Nanobody design against holo-[acyl-carrier-protein] synthase from Erysipelotrichaceae

Target sequence: MMRIGCDIVQIQRIRSSLAHKILSENEQRIYQTLKEQRAIEFLAGHFAAKEAVFKTLDKPVDFKDIEITYDQMGRPICNIENVQISISHEKEYAMAVALRVFL

Starting nanobody, numbered sequentially along the chain: QVQLQESGGGLVQAGGSLRLSCAKSGRTFGDLVIGWFRQAPGKEREFVAAIEWSDGSTNYADSVKGRFTILRDKGMNTAYLQMNSLEPEDTAVYYCAAIDYNTRLNRRRVFWGQGTQVTVSS

Computed backbone of the complex, before any changes:
Amino acid sequence: MMRIGCDIVQIQRIRSSLAHKILSENEQRIYQTLKEQRAIEFLAGHFAAKEAVFKTLDKPVDFKDIEITYDQMGRPICNIENVQISISHEKEYAMAVALRVFL
Amino acid sequence: QVQLQESGGGLVQAGGSLRLSCAKSGRTFGDLVIGWFRQAPGKEREFVAAIEWSDGSTNYADSVKGRFTILRDKGMNTAYLQMNSLEPEDTAVYYCAAIDYNTRLNRRRVFWGQGTQVTVSS
């Protein structure tokens, strides 16, 4: 059985104050190194990914507890078991897809 | 893959200066940020400074503004952290980090160095 979540966000609507609400400590460390546009794109992509992951879950989870990291190929991964994600940007939008596989 | 090697740590008296180096090797996607972080005993790793590799723009933690300067030398593939007016509270292991972006493929890689110890005595 599989469950899919998807989310799209408009990057220009993302406020930097969202970072304190949704980013884990590790994610905030990376965010702090980024300047203006790159920082907002990072935040938008991670927000979209966490929304997508949330839609695959049976119970609410604090977004700070959904941690997104990157593998050696640069692909985003999350800490939720059996969930894979993908994040994409195009100009004004960020979108993400999450796939949860039930064993 | 990117490799990072920190150097230049050591023991220094309060009020002194020290310059850390972070030599990078390996292929990058194209967009690169080099950053310094530090971790004191019993504390979480915290941001210190970062530099955009292409245009040299910088970003600093409030605790080090005016005392620390991050620089890069593209020819030597090296970033530097010049630390002036050092205080005992600056004692930590300093880590270099590279955030390597491929905007077209929407990929990000994060690499860490092994760290270099800085000890500031009073």

All structures and all shifts in binding described here were computed, and none was measured.

Mutant 1. Arg107Val changed a CDR3 residue of the nanobody that lay against the target's Gly74 and Arg75, close to the latter's positive charge. With this change, affinity was predicted to fall, so the starting design remained the baseline. The model found no reliable placement for the mutant. Removing a like charge might have been expected to help, but a short, branched valine may have been a poor substitute for arginine's long chain.

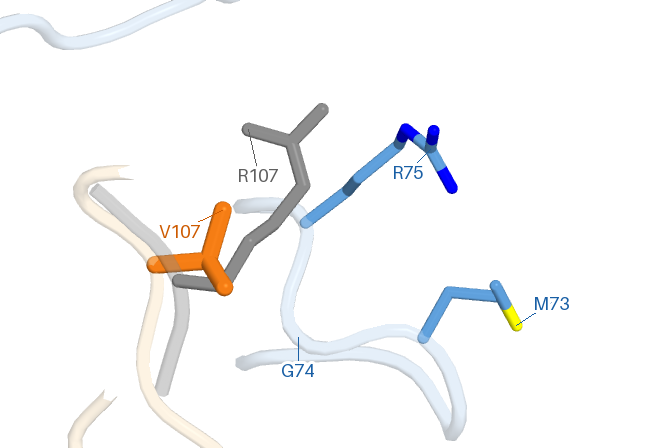
Arg107Val beside target Met73, Gly74 and Arg75, with the old side chain in gray, the new one in orange and the target's residues in blue. The close-ups each come from a single predicted structure, whose polar contacts are dashed; the text counts only contacts that most of the models share.

Mutant 2. Ile99Gly/Arg108Gln altered CDR3, where Ile99 touched the target's Ile30 and Thr33. Arg108 rested on target Phe42 and Tyr70, hydrogen-bonded to Tyr70 and paired backbone to backbone with Gly74. With both changes, modelled binding weakened, and the baseline was kept. No dependable complex emerged. Glycine removed a hydrophobic side chain and glutamine offered less reach, so either could have been responsible.

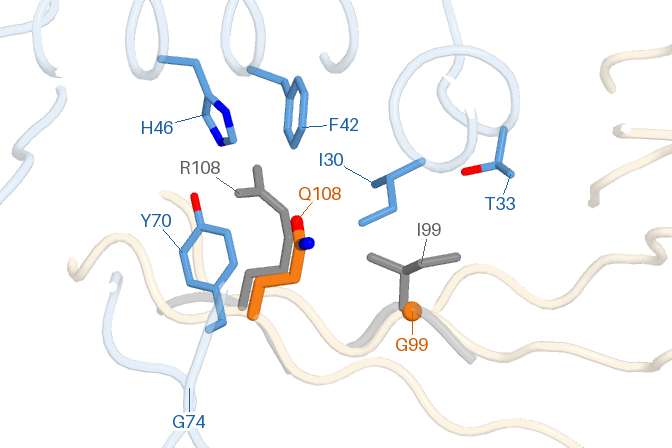
Ile99Gly/Arg108Gln near target Ile30, Thr33, Phe42, Tyr70 and Gly74.

Mutant 3. Ala50Ser added a hydroxyl to a small CDR2 residue that touched the target's Thr33. The predicted interaction kept about the strength of the baseline, and the change was not adopted. Serine preserved the contact and hydrogen-bonded to the backbone of Thr33. That bond may only have repaid the cost of taking the hydroxyl out of water.

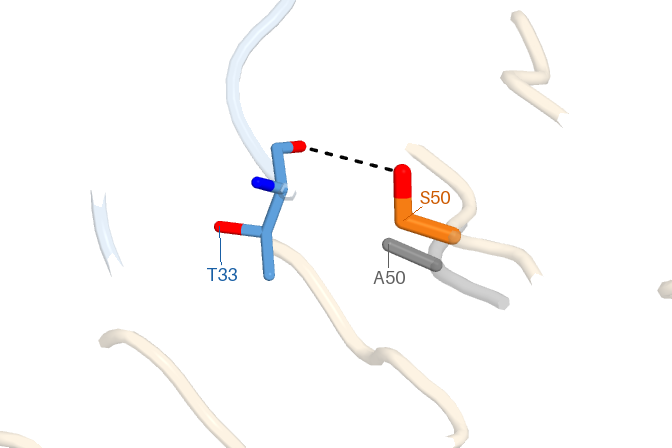
Ala50Ser beside target Thr33.

Mutant 4. Thr58Ile/Asn106Phe replaced a CDR2 threonine with a backbone hydrogen bond to target Lys35, and a CDR3 asparagine that touched target Ser88 and His89 and hydrogen-bonded to His89. By the model's reckoning, this mutant was a stronger binder, and it became the baseline. Ile58 made no lasting contact, while Phe106 settled against target Gly45, His46, Tyr70 and Ile87. The nanobody's Asp31 also gained a salt bridge to target Arg38, and its Tyr101 and Thr103 gained hydrogen bonds to that residue. Burial of the new ring was a plausible reason for the gain, although the two changes were not separated here.

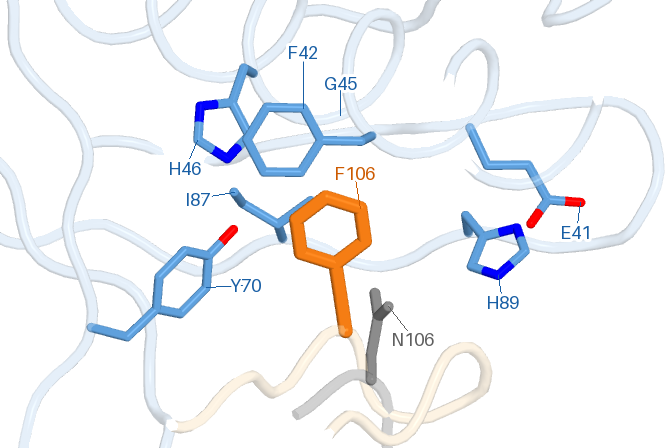
Asn106Phe among target Phe42, Gly45, His46, Tyr70, Ile87 and His89.

Mutant 5. Arg108His put a compact ring in place of the arginine that met the target's Phe42, Tyr70 and Gly74. The computed call was far better, and the mutant became the baseline. Histidine kept the same packing and hydrogen bonds, and the nanobody's Phe106 now reached target Phe42 too, although Asp31 and Tyr101 lost their polar links to target Arg38. A largely neutral ring probably suited these aromatic neighbours better than a flexible, charged chain.

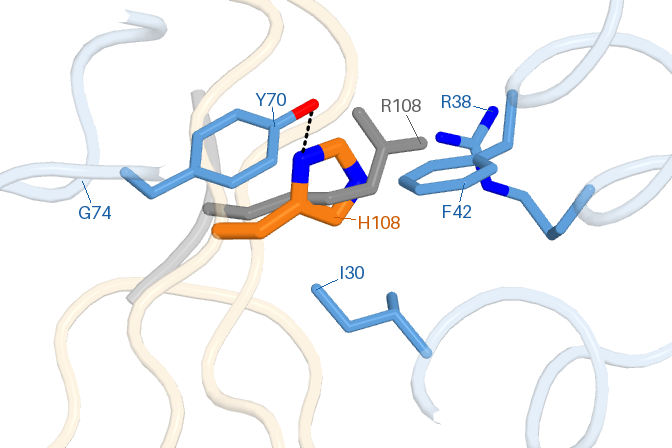
Arg108His near target Ile30, Arg38, Phe42, Tyr70 and Gly74.

Mutant 6. Ile99Phe enlarged the CDR3 side chain lying on the target's Ile30 and Thr33. In the event, predicted affinity dropped sharply, and the baseline stood. Phenylalanine touched the same residues, and salt bridges to target Arg38 even appeared, but the nanobody's Val33 lost contact with target Thr33. The contacts did not explain so large a loss, though the ring may have crowded a space suited to isoleucine.

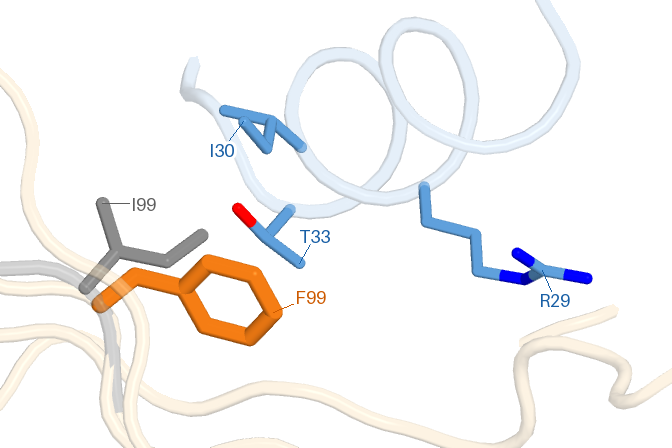
Ile99Phe beside target Arg29, Ile30 and Thr33.

Mutant 7. Glu52Lys/Val110Asn reversed the charge of a CDR2 residue lying against target Lys35 and made polar a CDR3 residue touching target Ile30. With this pair, computed binding weakened greatly, and neither change was retained. The model could not settle on a bound arrangement. A lysine facing another lysine and an amide facing a hydrophobic side chain were both plausible causes.

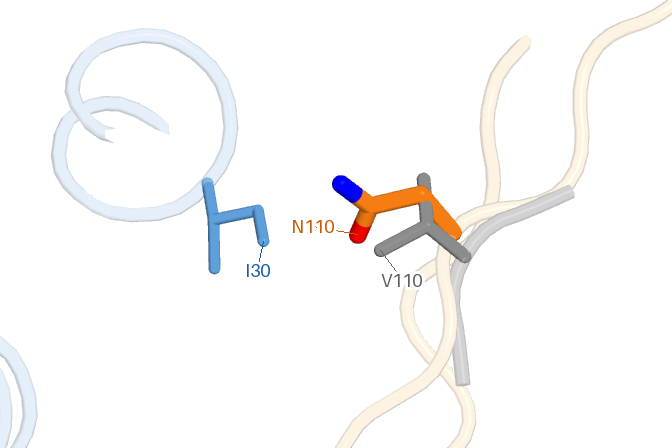
Val110Asn beside target Ile30, with the mutant laid onto the earlier design's pose.

Mutant 8. Thr103Glu changed a CDR3 residue that hydrogen-bonded to target Arg38 and met target His89 through packing and a backbone hydrogen bond. The modelled interaction was about as strong as the baseline's, so threonine stayed. Glutamate kept the His89 contacts but lost the bond to Arg38 and sat near the like charge of target Glu41. A new hydrogen bond from the nanobody's Tyr101 to Arg38 may have compensated.

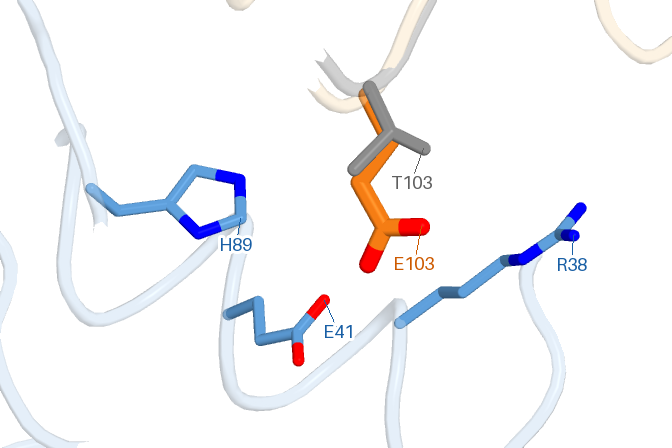
Thr103Glu near target Arg38, Glu41 and His89.

Mutant 9. Val33Ile/Arg107His enlarged a CDR1 valine touching target Thr33 and replaced the arginine beside target Gly74 and Arg75. The model rated this mutant a weaker binder, and the baseline was unchanged. Ile33 reached target Leu34 as well, while the nanobody's Tyr101 lost that contact, suggesting competition for space. His107 kept the packing without the like charge. Neither change could be blamed alone, but replacing Arg107 had again brought no predicted benefit.

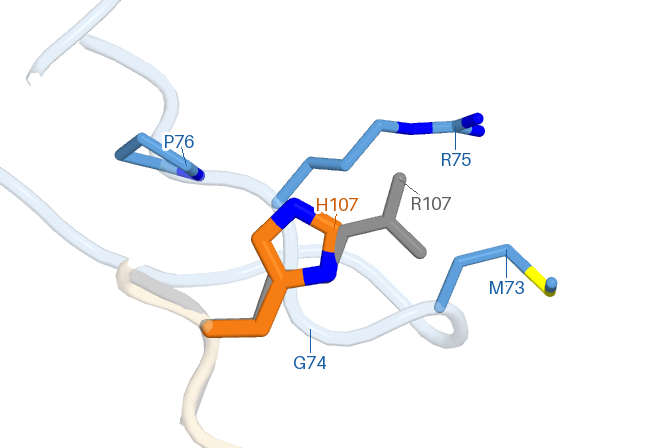
Arg107His beside target Met73, Gly74, Arg75 and Pro76.

Mutant 10. Val33Leu/Ala50Gln lengthened two small side chains, in CDR1 and CDR2, that both touched the target's Thr33. The predicted verdict was far worse, and the pair was discarded. No trustworthy docking was obtained. The space around that threonine was probably too tight for one or both larger residues.

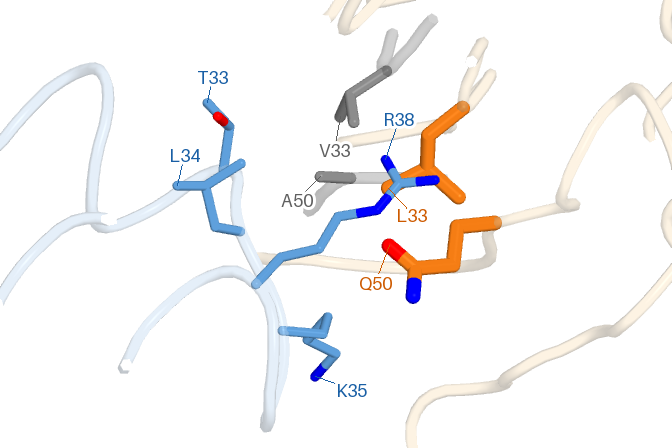
Val33Leu/Ala50Gln near target Thr33, Leu34, Lys35 and Arg38.

Mutant 11. Phe106Leu replaced the CDR3 ring that now touched target Phe42, Gly45, His46, Ile87 and His89. After this change, affinity was expected to fall steeply, so phenylalanine stayed. The mutant had no reliable position on the target. Since leucine is also hydrophobic, the site seemed to depend on the breadth or flatness of a ring.

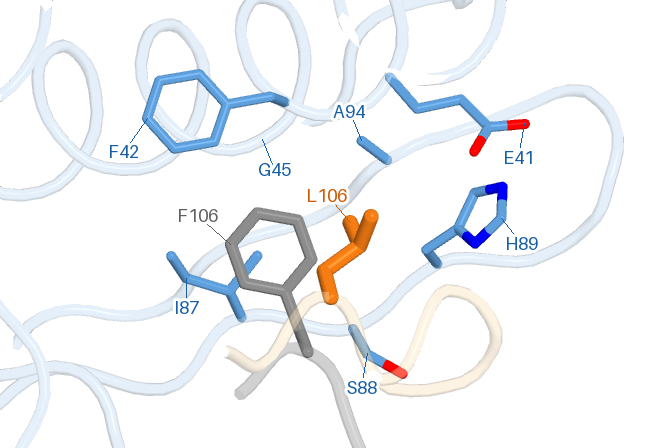
Phe106Leu among target Glu41, Phe42, Gly45, Ile87, Ser88 and His89.

Mutant 12. Ile99Glu/Arg109Tyr changed the CDR3 isoleucine on target Ile30 and Thr33 and the CDR3 arginine on target Met73. With these changes, predicted binding became much weaker, and the baseline held. The model gave no convincing complex. Burying a carboxylate beside Ile30 was probably costly, but the tyrosine's share in the loss remained unknown.

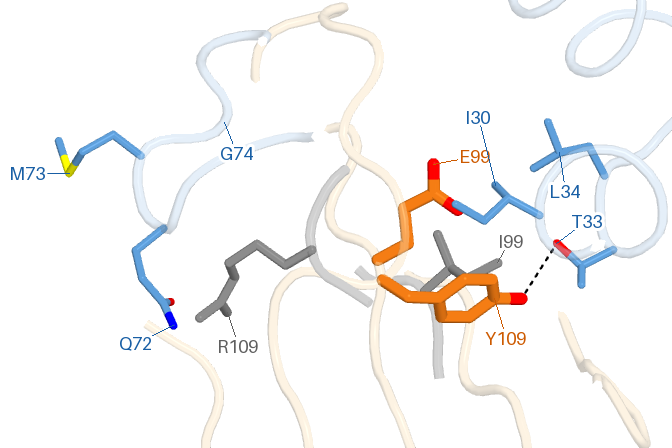
Ile99Glu/Arg109Tyr near target Ile30, Thr33, Leu34, Gln72 and Met73.

Mutant 13. Thr103Ser removed a methyl group from the nanobody residue linking target Arg38 and His89. The computed interaction roughly matched the baseline's, and the change was not carried forward. Serine kept the hydrogen bond to Arg38 and the backbone bond to His89, while its packing moved from His89 to Arg38. Together with the glutamate result, this suggested that the exact side chain mattered little here.

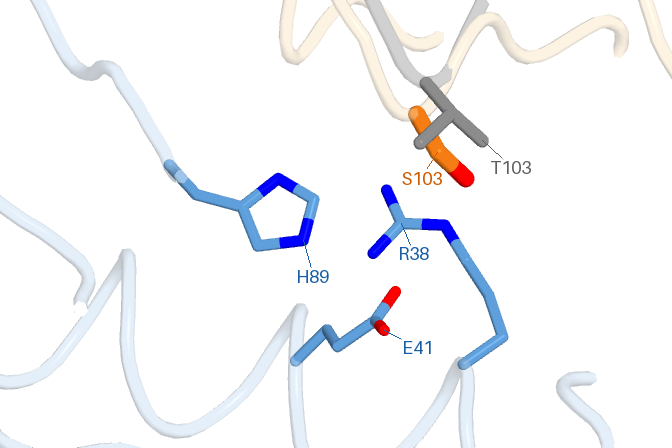
Thr103Ser near target Arg38, Glu41 and His89.

Mutant 14. His108Phe exchanged the nanobody ring that touched target Phe42 and Tyr70, hydrogen-bonded to Tyr70 and paired with the backbone of Gly74. By the model's estimate, the mutant was a far stronger binder, and it became the baseline. Phenylalanine gave up the Tyr70 hydrogen bond, kept the other contacts and added target Ile30. Elsewhere, the nanobody's Asp31 regained its salt bridge to target Arg38, and Thr103 traded its backbone bond to target His89 for a hydrogen bond to target Glu41. Hydrophobic burial at position 108 appeared to be worth more than the lost polar bond.

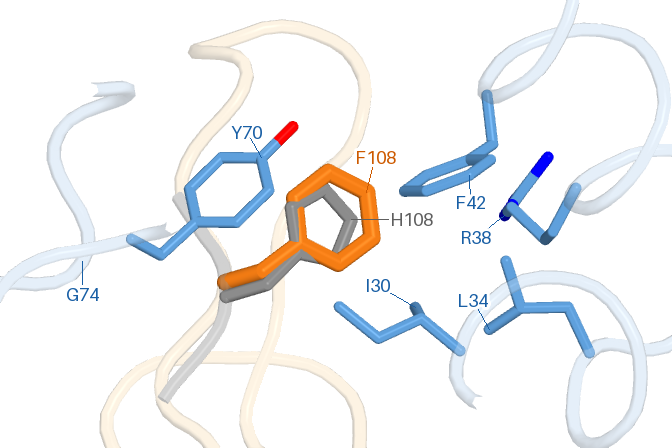
His108Phe among target Ile30, Leu34, Phe42, Tyr70 and Gly74.

Mutant 15. Val33Ala shortened the CDR1 side chain against the target's Thr33. The computed call was little or no difference, and valine was retained. Alanine still touched Thr33. Salt bridges to target Arg29 and Arg38 disappeared, while the nanobody's Ile99 reached target Leu34 and its Trp112 reached target Arg29. These shifts may have cancelled out.

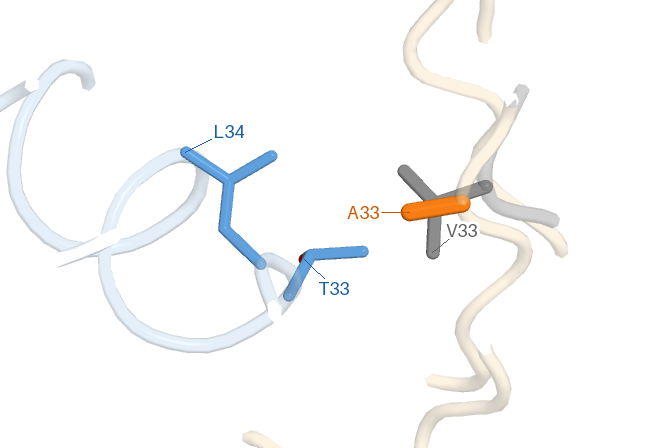
Val33Ala beside target Thr33 and Leu34.

Mutant 16. Ile99Met/Phe106Leu replaced the CDR3 isoleucine on target Ile30 and Thr33, along with the ring touching target Glu41, Phe42, Gly45, His46, Ile87 and His89. With both in place, affinity was predicted to decrease greatly, and the baseline was kept. The bound arrangement was too uncertain to interpret. Leucine alone had been damaging on the previous baseline, so the result said little about methionine.

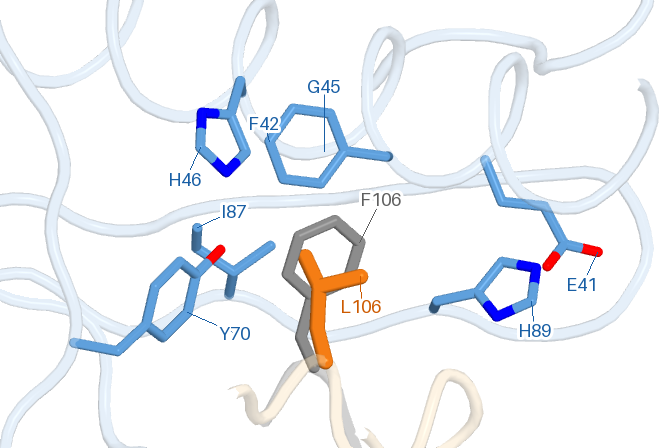
Phe106Leu among target Glu41, Phe42, Gly45, His46, Ile87 and His89.

Mutant 17. Phe106Leu was made alone on the Phe108 baseline, removing the same ring from between target Gly45, Ile87 and their neighbours. Modelled binding weakened greatly, and the change was rejected. Leucine still touched target Ile87 and His89 but lost Glu41, Phe42, Gly45 and His46. It apparently could not span from the target's strand to its helix, even with phenylalanine at nanobody position 108.

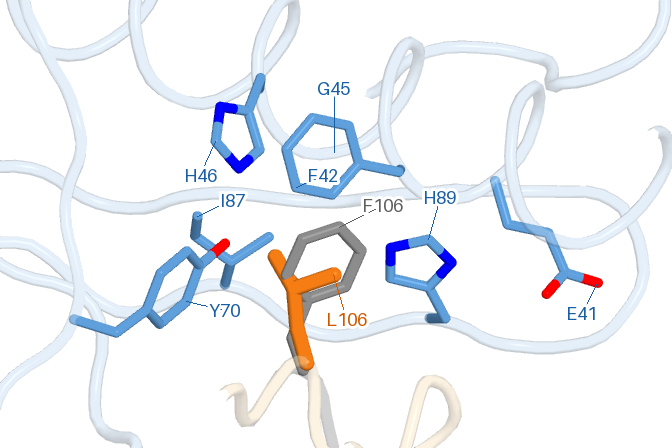
Phe106Leu near target Phe42, Gly45, His46, Tyr70, Ile87 and His89.

The best design was mutant 14, which carried Thr58Ile/Asn106Phe/Arg108Phe relative to the start. It was predicted to bind far better than the starting nanobody, with a confidently modelled interface.

Final sequence: QVQLQESGGGLVQAGGSLRLSCAKSGRTFGDLVIGWFRQAPGKEREFVAAIEWSDGSINYADSVKGRFTILRDKGMNTAYLQMNSLEPEDTAVYYCAAIDYNTRLFRFRVFWGQGTQVTVSS

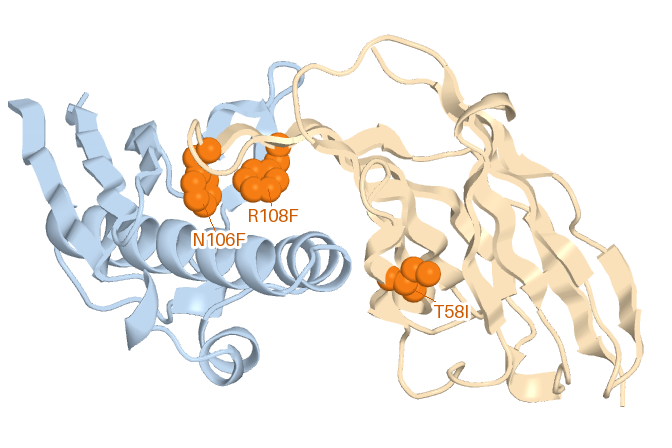
The whole final complex, with the target in pale blue, the nanobody in pale orange and the side chains that differ from the start as orange spheres.

Above all, the predictions favored two aromatic residues in CDR3. Phe106 bridged the target's helix at Glu41, Phe42, Gly45 and His46 and its strand at Ile87 and His89, a job leucine could not do. At position 108, facing target Ile30, Phe42 and Tyr70, phenylalanine outranked histidine, which outranked arginine, and all kept the backbone bond to target Gly74.

Around the target's Ile30 and Thr33, the predictions favored keeping modest hydrophobic side chains: Ile99, Val110, valine or alanine at 33, and alanine at 50, where serine was also tolerated. Framework Phe37 and Phe47 covered Thr33 as well. Nanobody Asp31, Glu44 and Asp55 formed salt bridges with target Arg38, Arg29 and Lys35 respectively, though their value was not tested directly. Position 103 accepted threonine, serine or glutamate, and Arg107 was best left in place despite the nearby target Arg75.

The predictions argued against removing the ring at 106 or placing one at 99. They also disfavored extra bulk near target Thr33, charged or polar groups facing target Ile30, and a positive charge beside target Lys35, although these warnings came largely from paired changes and were less certain.